The target is a DUF1488 family protein from Chromatiales.

Target sequence: MAHSDFTFPPAETDDTKQKLIIFDAIKDGNTTVCNLAYALIDEHYEGEYSDPLFAFMQVRTEVEGIAARLIEQGRFEDDGSIVITEADIKA

Starting minibinder sequence: LSYIRELFPYFVRLVVRGAPFFVKLVTEEEAENDTVISYPIPPNALSEEDIEEIVKEAEELIEEGEIGEVYYLKLKSGKWVAIRIRKPPPQ

Predicted complex (target, then binder):
């Protein structure tokens, strides 16, 4: 189901030091920082043979849906961000 | 210098002696912060001389680089690039 009350700006960050793709989710004027590790992109989204950011962009809609679910469940880290786990992808 | 070159919207893919490299234009600030922001690469953003410099660096990275790591190079033209080595696709 699409999460129509969320907005996801089309600006992503490829954090090569932490090996994360970072994107924002906006709901009710609140911005949540969302994190997806390269290792998960490689394992679940065929990223290991390509650029991680490019691979993320091919599956962005699915990942945005996962992020919205985590935000609605209140699955925030101590700093207010969310971190997508392997279990979240498989759910 | 023998290599294969493919242009994609967000990176240039080079295959140098069978090893795939993904090259993205970055700013000096992106290189210093290990952060790459998603932007389309304009046509002809990298000259033939730029590409030849990158290929020479890639040849050294075949010997000394690690798969999955990102390497930054300042070209003689003044441009910065991020060079990423990825796993070759299965045959």
């Amino acid at each position: 189901m699409a999460h129509s009350d969320f907005t996801f700006p089309p600006a992503e960050t490829d954090d090569t030091k932490q090996k994360l793709i970072i994107f924002d989710a906006i709901k009710d004027g609140n911005t949540t920082v969302c994190n997806l590790a390269y290792a998960l992109i490689d394992e679940h989204y065929e990223g290991e043979y390509s650029d991680p950011l490019f691979a993320f962009m091919q599956v962005r809609t699915e990942v945005e849906g996962i992020a919205a679910r985590l935000i609605e469940q209140g699955r925030f880290e101590d700093d207010g961000s969310i971190v997508i786990t392997e279990a979240d992808i498989k759910a | 210098l023998s290599y294969i070159r493919e242009l994609f919207p967000y990176f240039v893919r080079l295959v140098v002696r069978g090893a795939p490299f993904f090259v993205k234009l970055v700013t000096e600030e992106e290189a210093e912060n290990d952060t790459v922001i998603s932007y389309p690469i304009p046509p002809n953003a990298l000259s033939e001389e730029d590409i030849e410099e990158i290929v020479k660096e890639a040849e050294e990275l075949i010997e000394e680089g690690e798969i999955g790591e990102v390497y930054y190079l300042k070209l003689k033209s003044g441009k910065w690039v991020a060079i990423r080595i990825r796993k070759p696709p299965p045959q």

All structures and binding effects described here are computed predictions, and none has been measured in an experiment.

Following P43V, the binder is predicted to hold the target about as strongly as before. Its Pro43 sits in a loop with no lasting target contact, so there is little to lose directly. The valine variant cannot be placed on the target with confidence, which leaves its contacts unknown. The starting design remains the parent, the best design so far and the one from which the next variant is made.

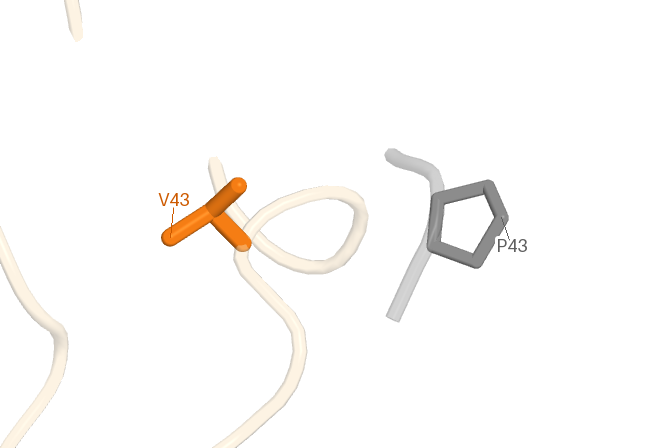
P43V laid onto the parent's pose, with the old side chain in gray and the new one in orange; target residues, blue in close-ups, are too distant to appear here. Each close-up shows one of several predicted models, with close polar atoms joined by dashes; the text goes by what most predictions agree on, which may be fewer bonds.

Once S38R is in the sequence, predicted affinity is essentially unchanged. The binder's Ser38, in a loop, only grazes the target's Glu12 and Leu53. Arginine reaches further across the target, forming a salt bridge with Glu12, hydrogen bonding to the backbone of Pro10 and resting against Leu53. It also comes close to the target's Arg60, and repulsion between the positive charges may cancel the gains. Serine stays.

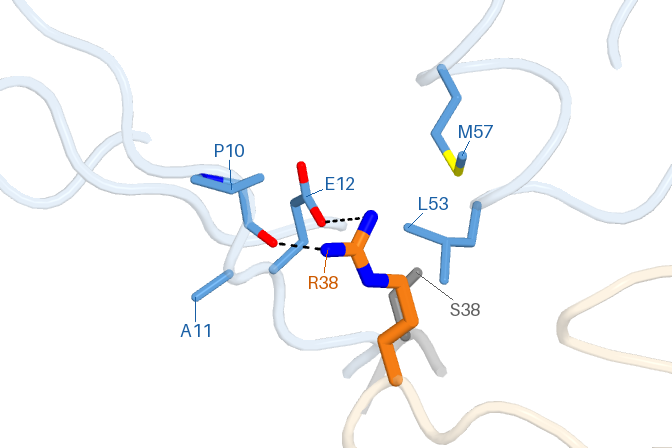
S38R beside the target's Pro10, Ala11, Glu12, Leu53 and Met57.

Looking at V70N, the computed verdict on binding is neutral. Val70, on the binder's fourth strand, lies against the target's Thr16. Asparagine replaces a small hydrophobic side chain with a polar one, but the variant's position on the target is too uncertain to say what becomes of that contact. The parent keeps valine.

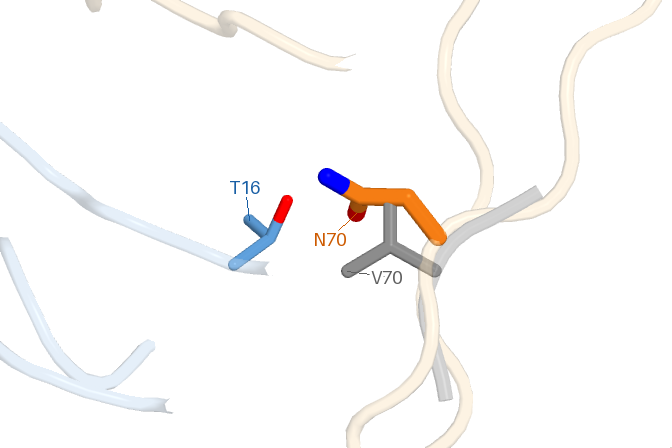
V70N with the target's Thr16.

For the R86Q variant, modelled binding strength stays about level. The binder's loop residue Arg86 is well connected to the target: it forms a salt bridge with Asp42, hydrogen bonds to the backbone of Gly47 and Ser50, and touches Glu48, Ser50 and Pro52. Glutamine gives up the charge, and no reliable bound arrangement emerges for it. The contacts do not explain why this costs so little, and the mutation is not kept.

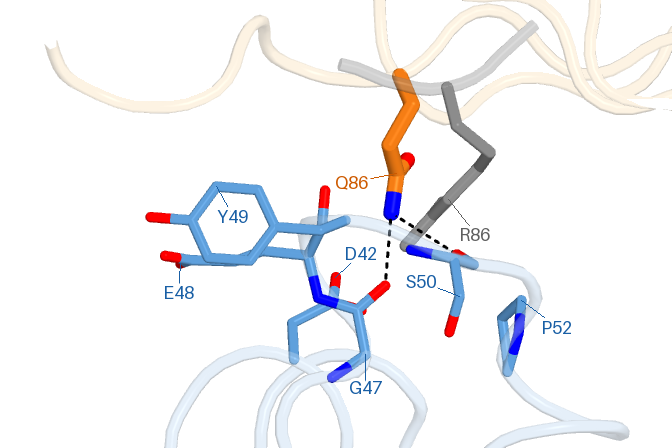
R86Q among the target's Asp42, Gly47, Glu48, Tyr49, Ser50 and Pro52.

If D34N were made, binding would be expected to stay much the same. Asp34, in a binder loop, hydrogen bonds through its backbone to the target's Thr16 and leans on the neighboring Lys17. Asparagine keeps the link to Thr16 and adds a backbone-to-backbone bond with it, while the Lys17 contact drops away. The binder's Ser38 also settles against the target's Glu12. These small shifts appear to balance out, and aspartate stays.

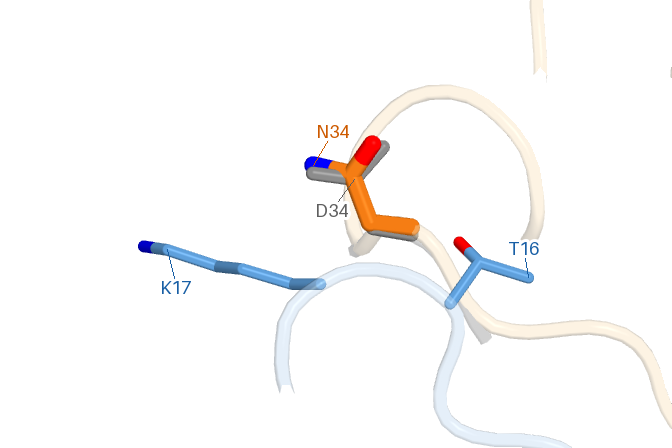
D34N next to the target's Thr16 and Lys17.

Following P89V, the binder is predicted to bind about as well as the parent. Pro89, in the loop at the binder's C-terminal end, just brushes the target's Tyr49. Valine makes fuller contact with that aromatic residue, but the extra packing brings no clear benefit, so the parent is unchanged.

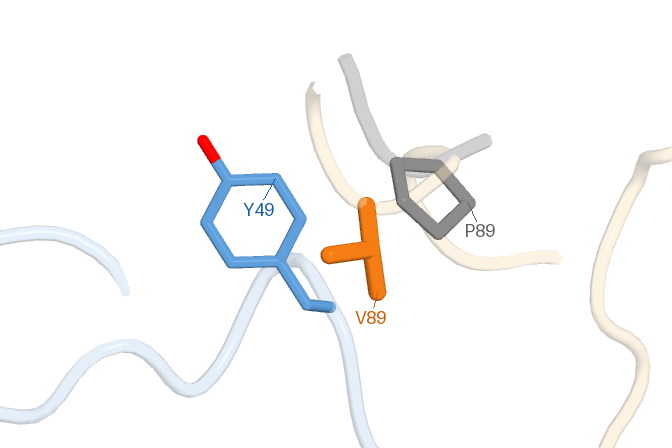
P89V with the target's Tyr49.

Once K24R, I37H and Y39T are in the sequence together, predicted affinity is far higher. On the binder's third strand, Lys24 hardly reaches the target's Leu53, whereas arginine lies against it and forms a salt bridge with the target's Asp51. In a binder loop, Ile37 has no stable partner, while histidine rests on the target's Thr13. Position 39, in the same loop, makes no lasting target contact as either tyrosine or threonine.

Elsewhere, the binder's Ser38 gains a hydrogen bond to the target's Glu12, its Arg84 gives up a salt bridge with the target's Asp51, and its Arg86 loses touch with the target's Pro52. Arginine's long reach and broad charged tip plausibly suit this acidic surface at position 24, but no single mutation can take the credit. All three go into the new parent.

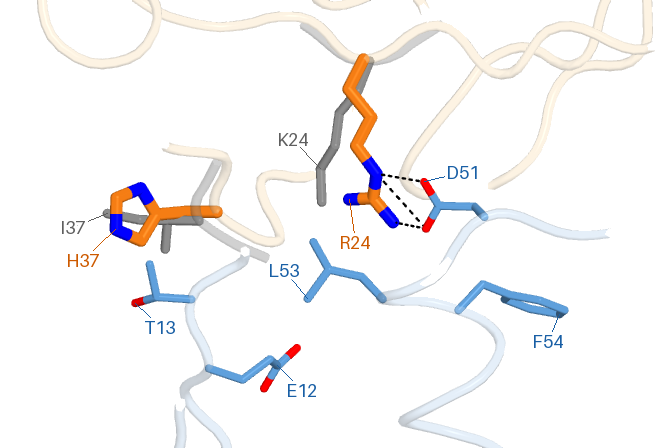
K24R and I37H with the target's Glu12, Thr13, Asp51, Leu53 and Phe54.

Looking at R86S, the predicted effect on binding is strongly unfavorable. Serine still touches the target's Tyr49 and Ser50 and hydrogen bonds to the Ser50 backbone, but it loses arginine's links to the target's Asp42, Gly47 and Glu48. Other contacts come and go, including a new salt bridge from the binder's Arg24 to the target's Asp14, without making up the difference.

Serine may simply be too short to span this site. The longer glutamine is tolerated in the starting design, although the different parent and uncertain placement make that a loose comparison. Serine is dropped.

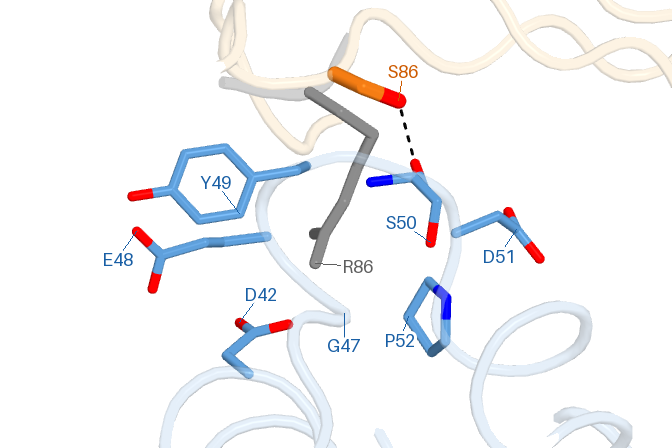
R86S with the target's Asp42 and the stretch from Gly47 to Pro52.

For the R86K variant, the computed strength of binding grows. Lysine reproduces what arginine does on the target: the salt bridge with Asp42, the hydrogen bonds to the backbone of Gly47 and Ser50, and the packing along Glu48, Tyr49 and Ser50. Meanwhile, the binder's His37 gains a hydrogen bond to the target's Thr13, and its Lys87 loses a backbone bond to the target's Glu48.

Lysine keeps the positive charge and most of the reach, and its compact tip may fit more comfortably, though the matching contacts do not establish why it does better. This variant becomes the parent.

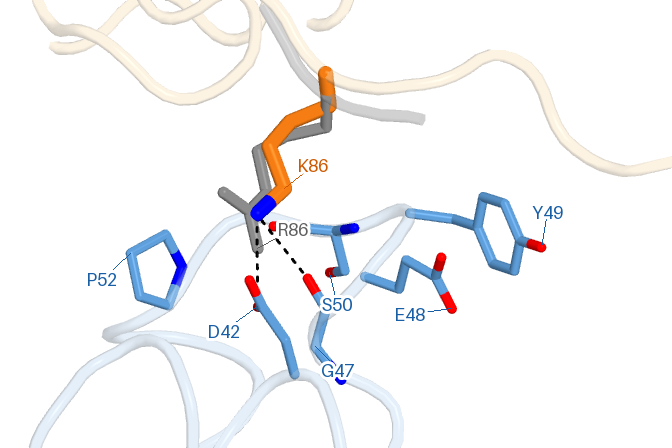
R86K amid the target's Asp42, Gly47, Glu48, Tyr49, Ser50 and Pro52.

If N44S were made, binding would be expected to suffer. Neither asparagine nor serine at this binder loop position has a steady partner on the target, so the effect is presumably indirect. The binder's Ser38 engages the target's Glu12 more closely, but the bond from binder His37 to target Thr13 disappears, as does packing by binder Val36 on target Asp14 and by binder Lys86 on target Glu48. The parent keeps asparagine.

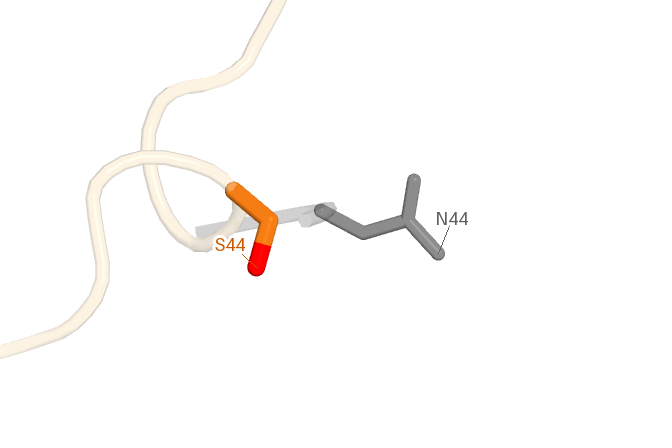
N44S, with no target residue near enough to be drawn.

Following H37N, the binder is predicted to bind far more weakly. Its His37 both rests on and hydrogen bonds to the target's Thr13, while asparagine only skims the target's Glu12, Thr13 and Leu53. Nearby contacts reshuffle too, with the binder's Arg24 and Val36 coming off the target's Leu53 as its Ser38 moves onto it. Asparagine can also form hydrogen bonds, so the result suggests that the size and shape of the histidine ring matter here. Histidine stays.

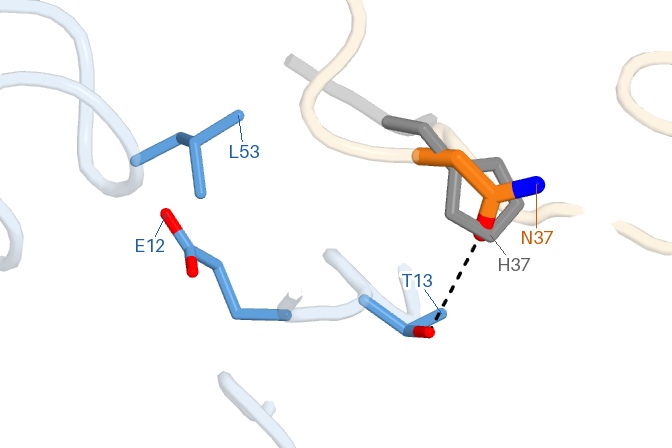
H37N beside the target's Glu12, Thr13 and Leu53.

Once K86E is in the sequence, modelled affinity is much lower. Lysine's salt bridge with the target's Asp42 and its hydrogen bonds to the target backbone vanish, leaving glutamate touching only the target's Ser50. Next door, the binder's Lys87 also loses its hold on the target's Glu48. A negative side chain is probably repelled by these acidic residues, and it cannot donate hydrogen bonds to backbone carbonyls. The mutation is discarded.

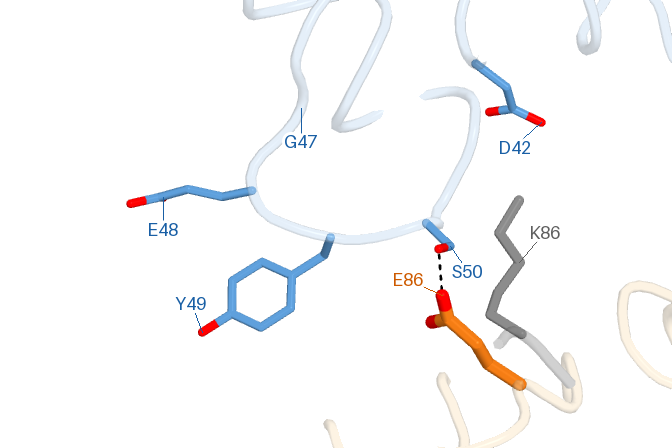
K86E with the target's Asp42, Gly47, Glu48, Tyr49 and Ser50.

Looking at R84K, K87M and P88I together, the computed verdict is strongly unfavorable. In the parent, Arg84 on the fifth strand forms a salt bridge with the target's Asp14, hydrogen bonds to its Tyr38, and lies against that tyrosine and the target's Pro52. In the following binder loop, Lys87 pairs with the target's Glu48 and lies along it and the adjacent Tyr49, which the binder's Pro88 only grazes.

The variant has no dependable placement on the target, so its contacts cannot be read, and this result alone cannot divide the blame. None of the three is carried forward.

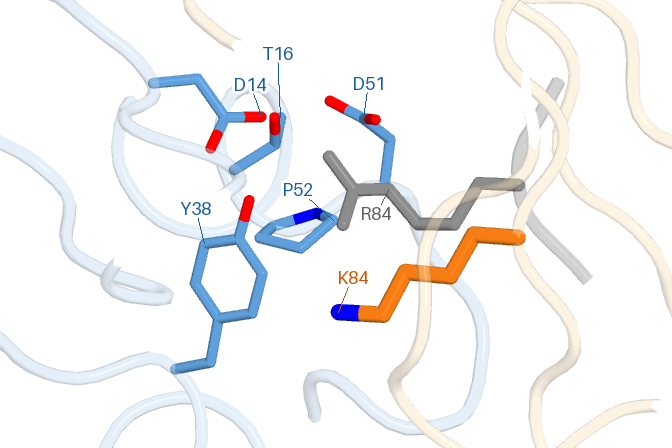
R84K from the triple variant, with the target's Asp14, Thr16, Tyr38, Asp51 and Pro52.

For the variant with K87M alone, predicted binding strength shrinks. Methionine is close to lysine in length and still lies against the target's Glu48 and Tyr49, but it has no charge for the salt bridge with Glu48. With the packing preserved, the missing charge pair is the likely cause. The parent retains Lys87.

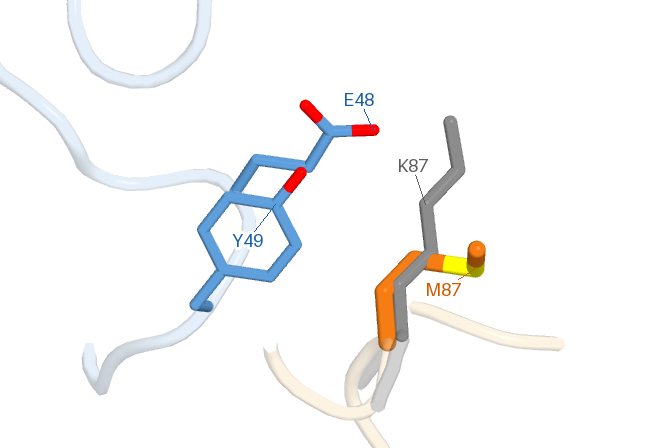
K87M next to the target's Glu48 and Tyr49.

If E69G were made, binding would be expected to remain about as it is. Glu69, on the binder's fourth strand, forms a salt bridge with the target's Lys19, and glycine leaves no lasting contact there. A salt bridge appears between the binder's Arg84 and the target's Asp51, which may compensate, or the original pair may contribute little to begin with. Without a clear gain, glutamate stays.

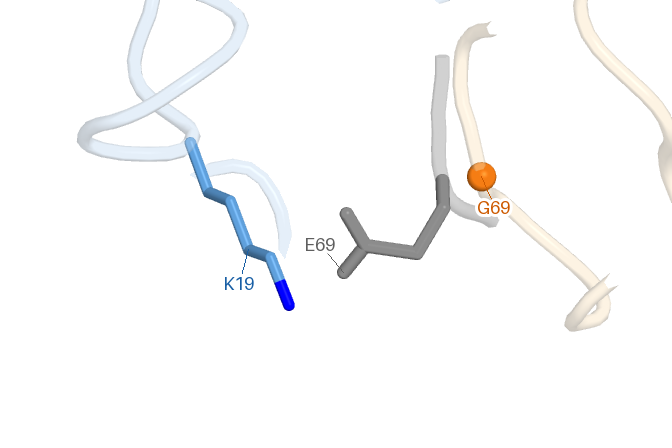
E69G with the target's Lys19.

Following D34S, K87Y and P90M, all in loops, the binder is predicted to hold the target far more weakly. Serine at position 34 preserves aspartate's contacts with the target's Thr16 and Lys17, which makes sense for hydrogen bonds formed by the binder's backbone. Tyrosine at 87 loses the target's Glu48 and scarcely reaches its Tyr49, and methionine at 90 gives up proline's contact with that same Tyr49. The contacts point to the binder's C-terminal loop as the trouble, though these mutations are not tested separately. The parent stands.

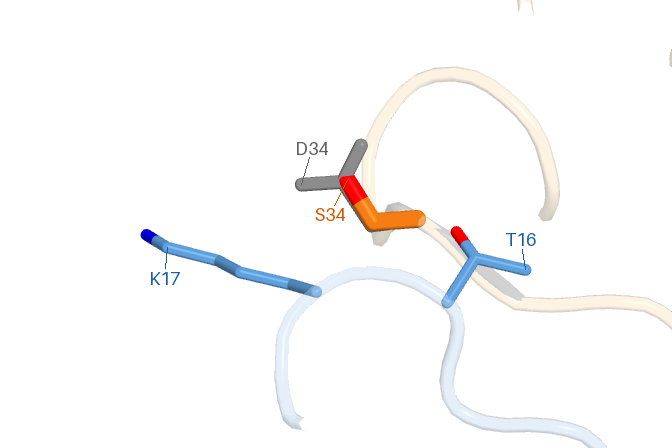
D34S from the triple variant, beside the target's Thr16 and Lys17.

Once R84K is in the sequence by itself, computed affinity is far lower. Lysine still rests against the target's Tyr38 and Pro52, but loses both the hydrogen bond to that tyrosine and the salt bridge with the target's Asp14. Among other shifts, the binder's Val36 no longer packs against the target's Asp14 and Leu53, and its His37 loses the bond to the target's Thr13.

Arginine's flat, branched tip can serve several partners at once, which lysine apparently cannot manage here. The same swap that helps at position 86 is thus costly at 84, and could be enough to account for the poor result of R84K, K87M and P88I together. Arginine stays.

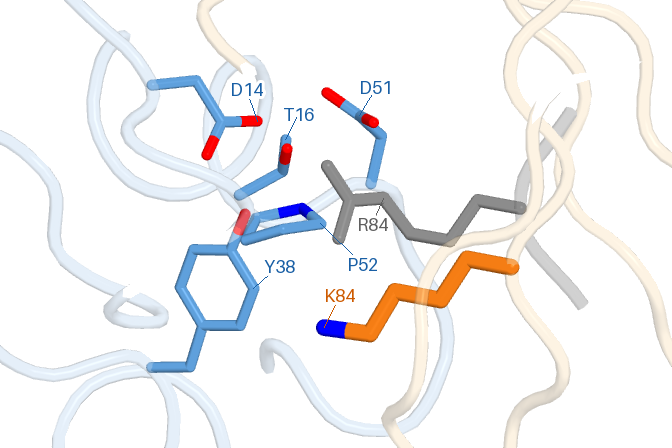
R84K alone, with the target's Asp14, Thr16, Tyr38, Asp51 and Pro52.

Looking at E30D, the predicted verdict on binding is favorable. The mutation shortens a side chain in the binder's first helix while keeping its negative charge. Neither glutamate nor aspartate touches the target consistently, so the contacts do not explain the gain. E30D is carried into the new parent.

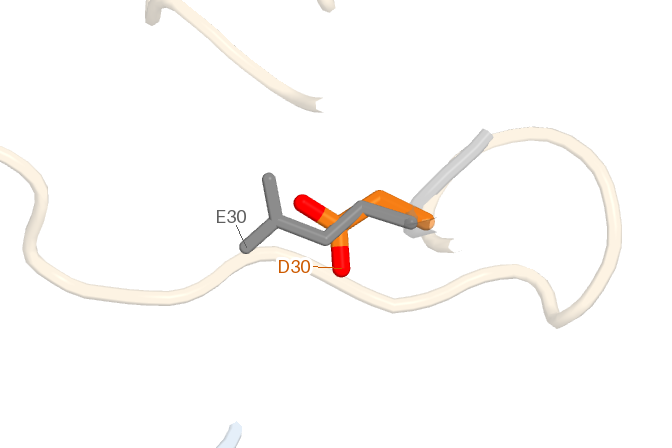
E30D, with no target residue within drawing distance.

For the I41K variant, modelled binding weakens. A charged side chain replaces a hydrophobic one in a binder loop, and neither has a stable target contact. As with N44S, the binder's Ser38 draws closer to the target's Glu12 while its His37 loses the hydrogen bond to the target's Thr13. The repeated pattern suggests that changes along this loop can disturb the residues that do meet the target. Isoleucine stays.

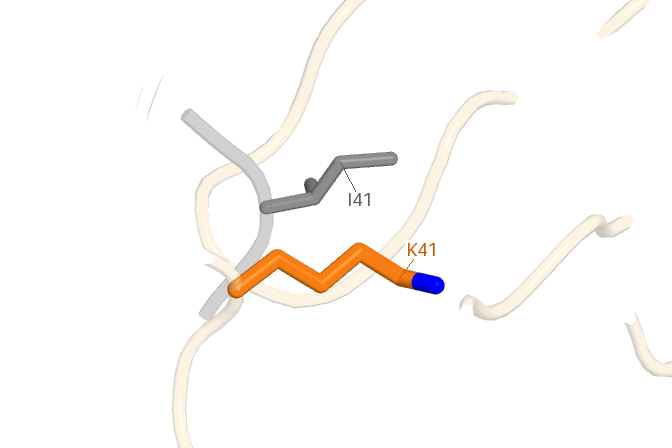
I41K, with no target residue close enough to show.

The best design overall carries K24R, E30D, I37H, Y39T and R86K. It is predicted to bind far better than the starting design, and its interface is modelled with confidence.

Final sequence: LSYIRELFPYFVRLVVRGAPFFVRLVTEEDAENDTVHSTPIPPNALSEEDIEEIVKEAEELIEEGEIGEVYYLKLKSGKWVAIRIKKPPPQ

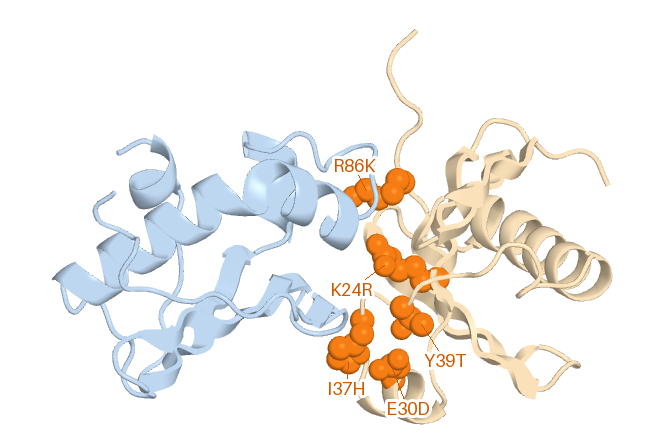
The whole final complex, with the target in pale blue, the binder in pale orange and the side chains that differ from the start as orange spheres.

Against this target, the predictions favor a binder that meets acidic residues with well-placed positive side chains. Binder position 84 wants arginine, which links the target's Asp14 and Tyr38. Position 86 does best with lysine, reaching the target's Asp42 and the nearby loop backbone, and position 87 favors lysine to pair with the target's Glu48. Arginine at 24, facing the target's Asp51, fits the same theme, although its benefit is seen only alongside other mutations.

The predictions also favor a binder loop lying along the target from Glu12 to Lys17, with histidine at 37 on the target's Thr13 and backbone hydrogen bonds from binder positions 34 and 36. The binder's Phe11, Phe22 and Pro90 add packing around the target's Phe54 and Tyr49, though none is tested alone. Aspartate is preferred to glutamate at binder position 30, for reasons the interface does not reveal.

The changes to avoid, by these predictions, are lysine at binder position 84, a very short or acidic side chain at 86, loss of the charge at 87 and asparagine at 37, along with I41K and N44S, which seem to unsettle the loop from a distance. An extra contact is no guarantee of progress either, since S38R and P89V both touch more of the target without improving predicted binding.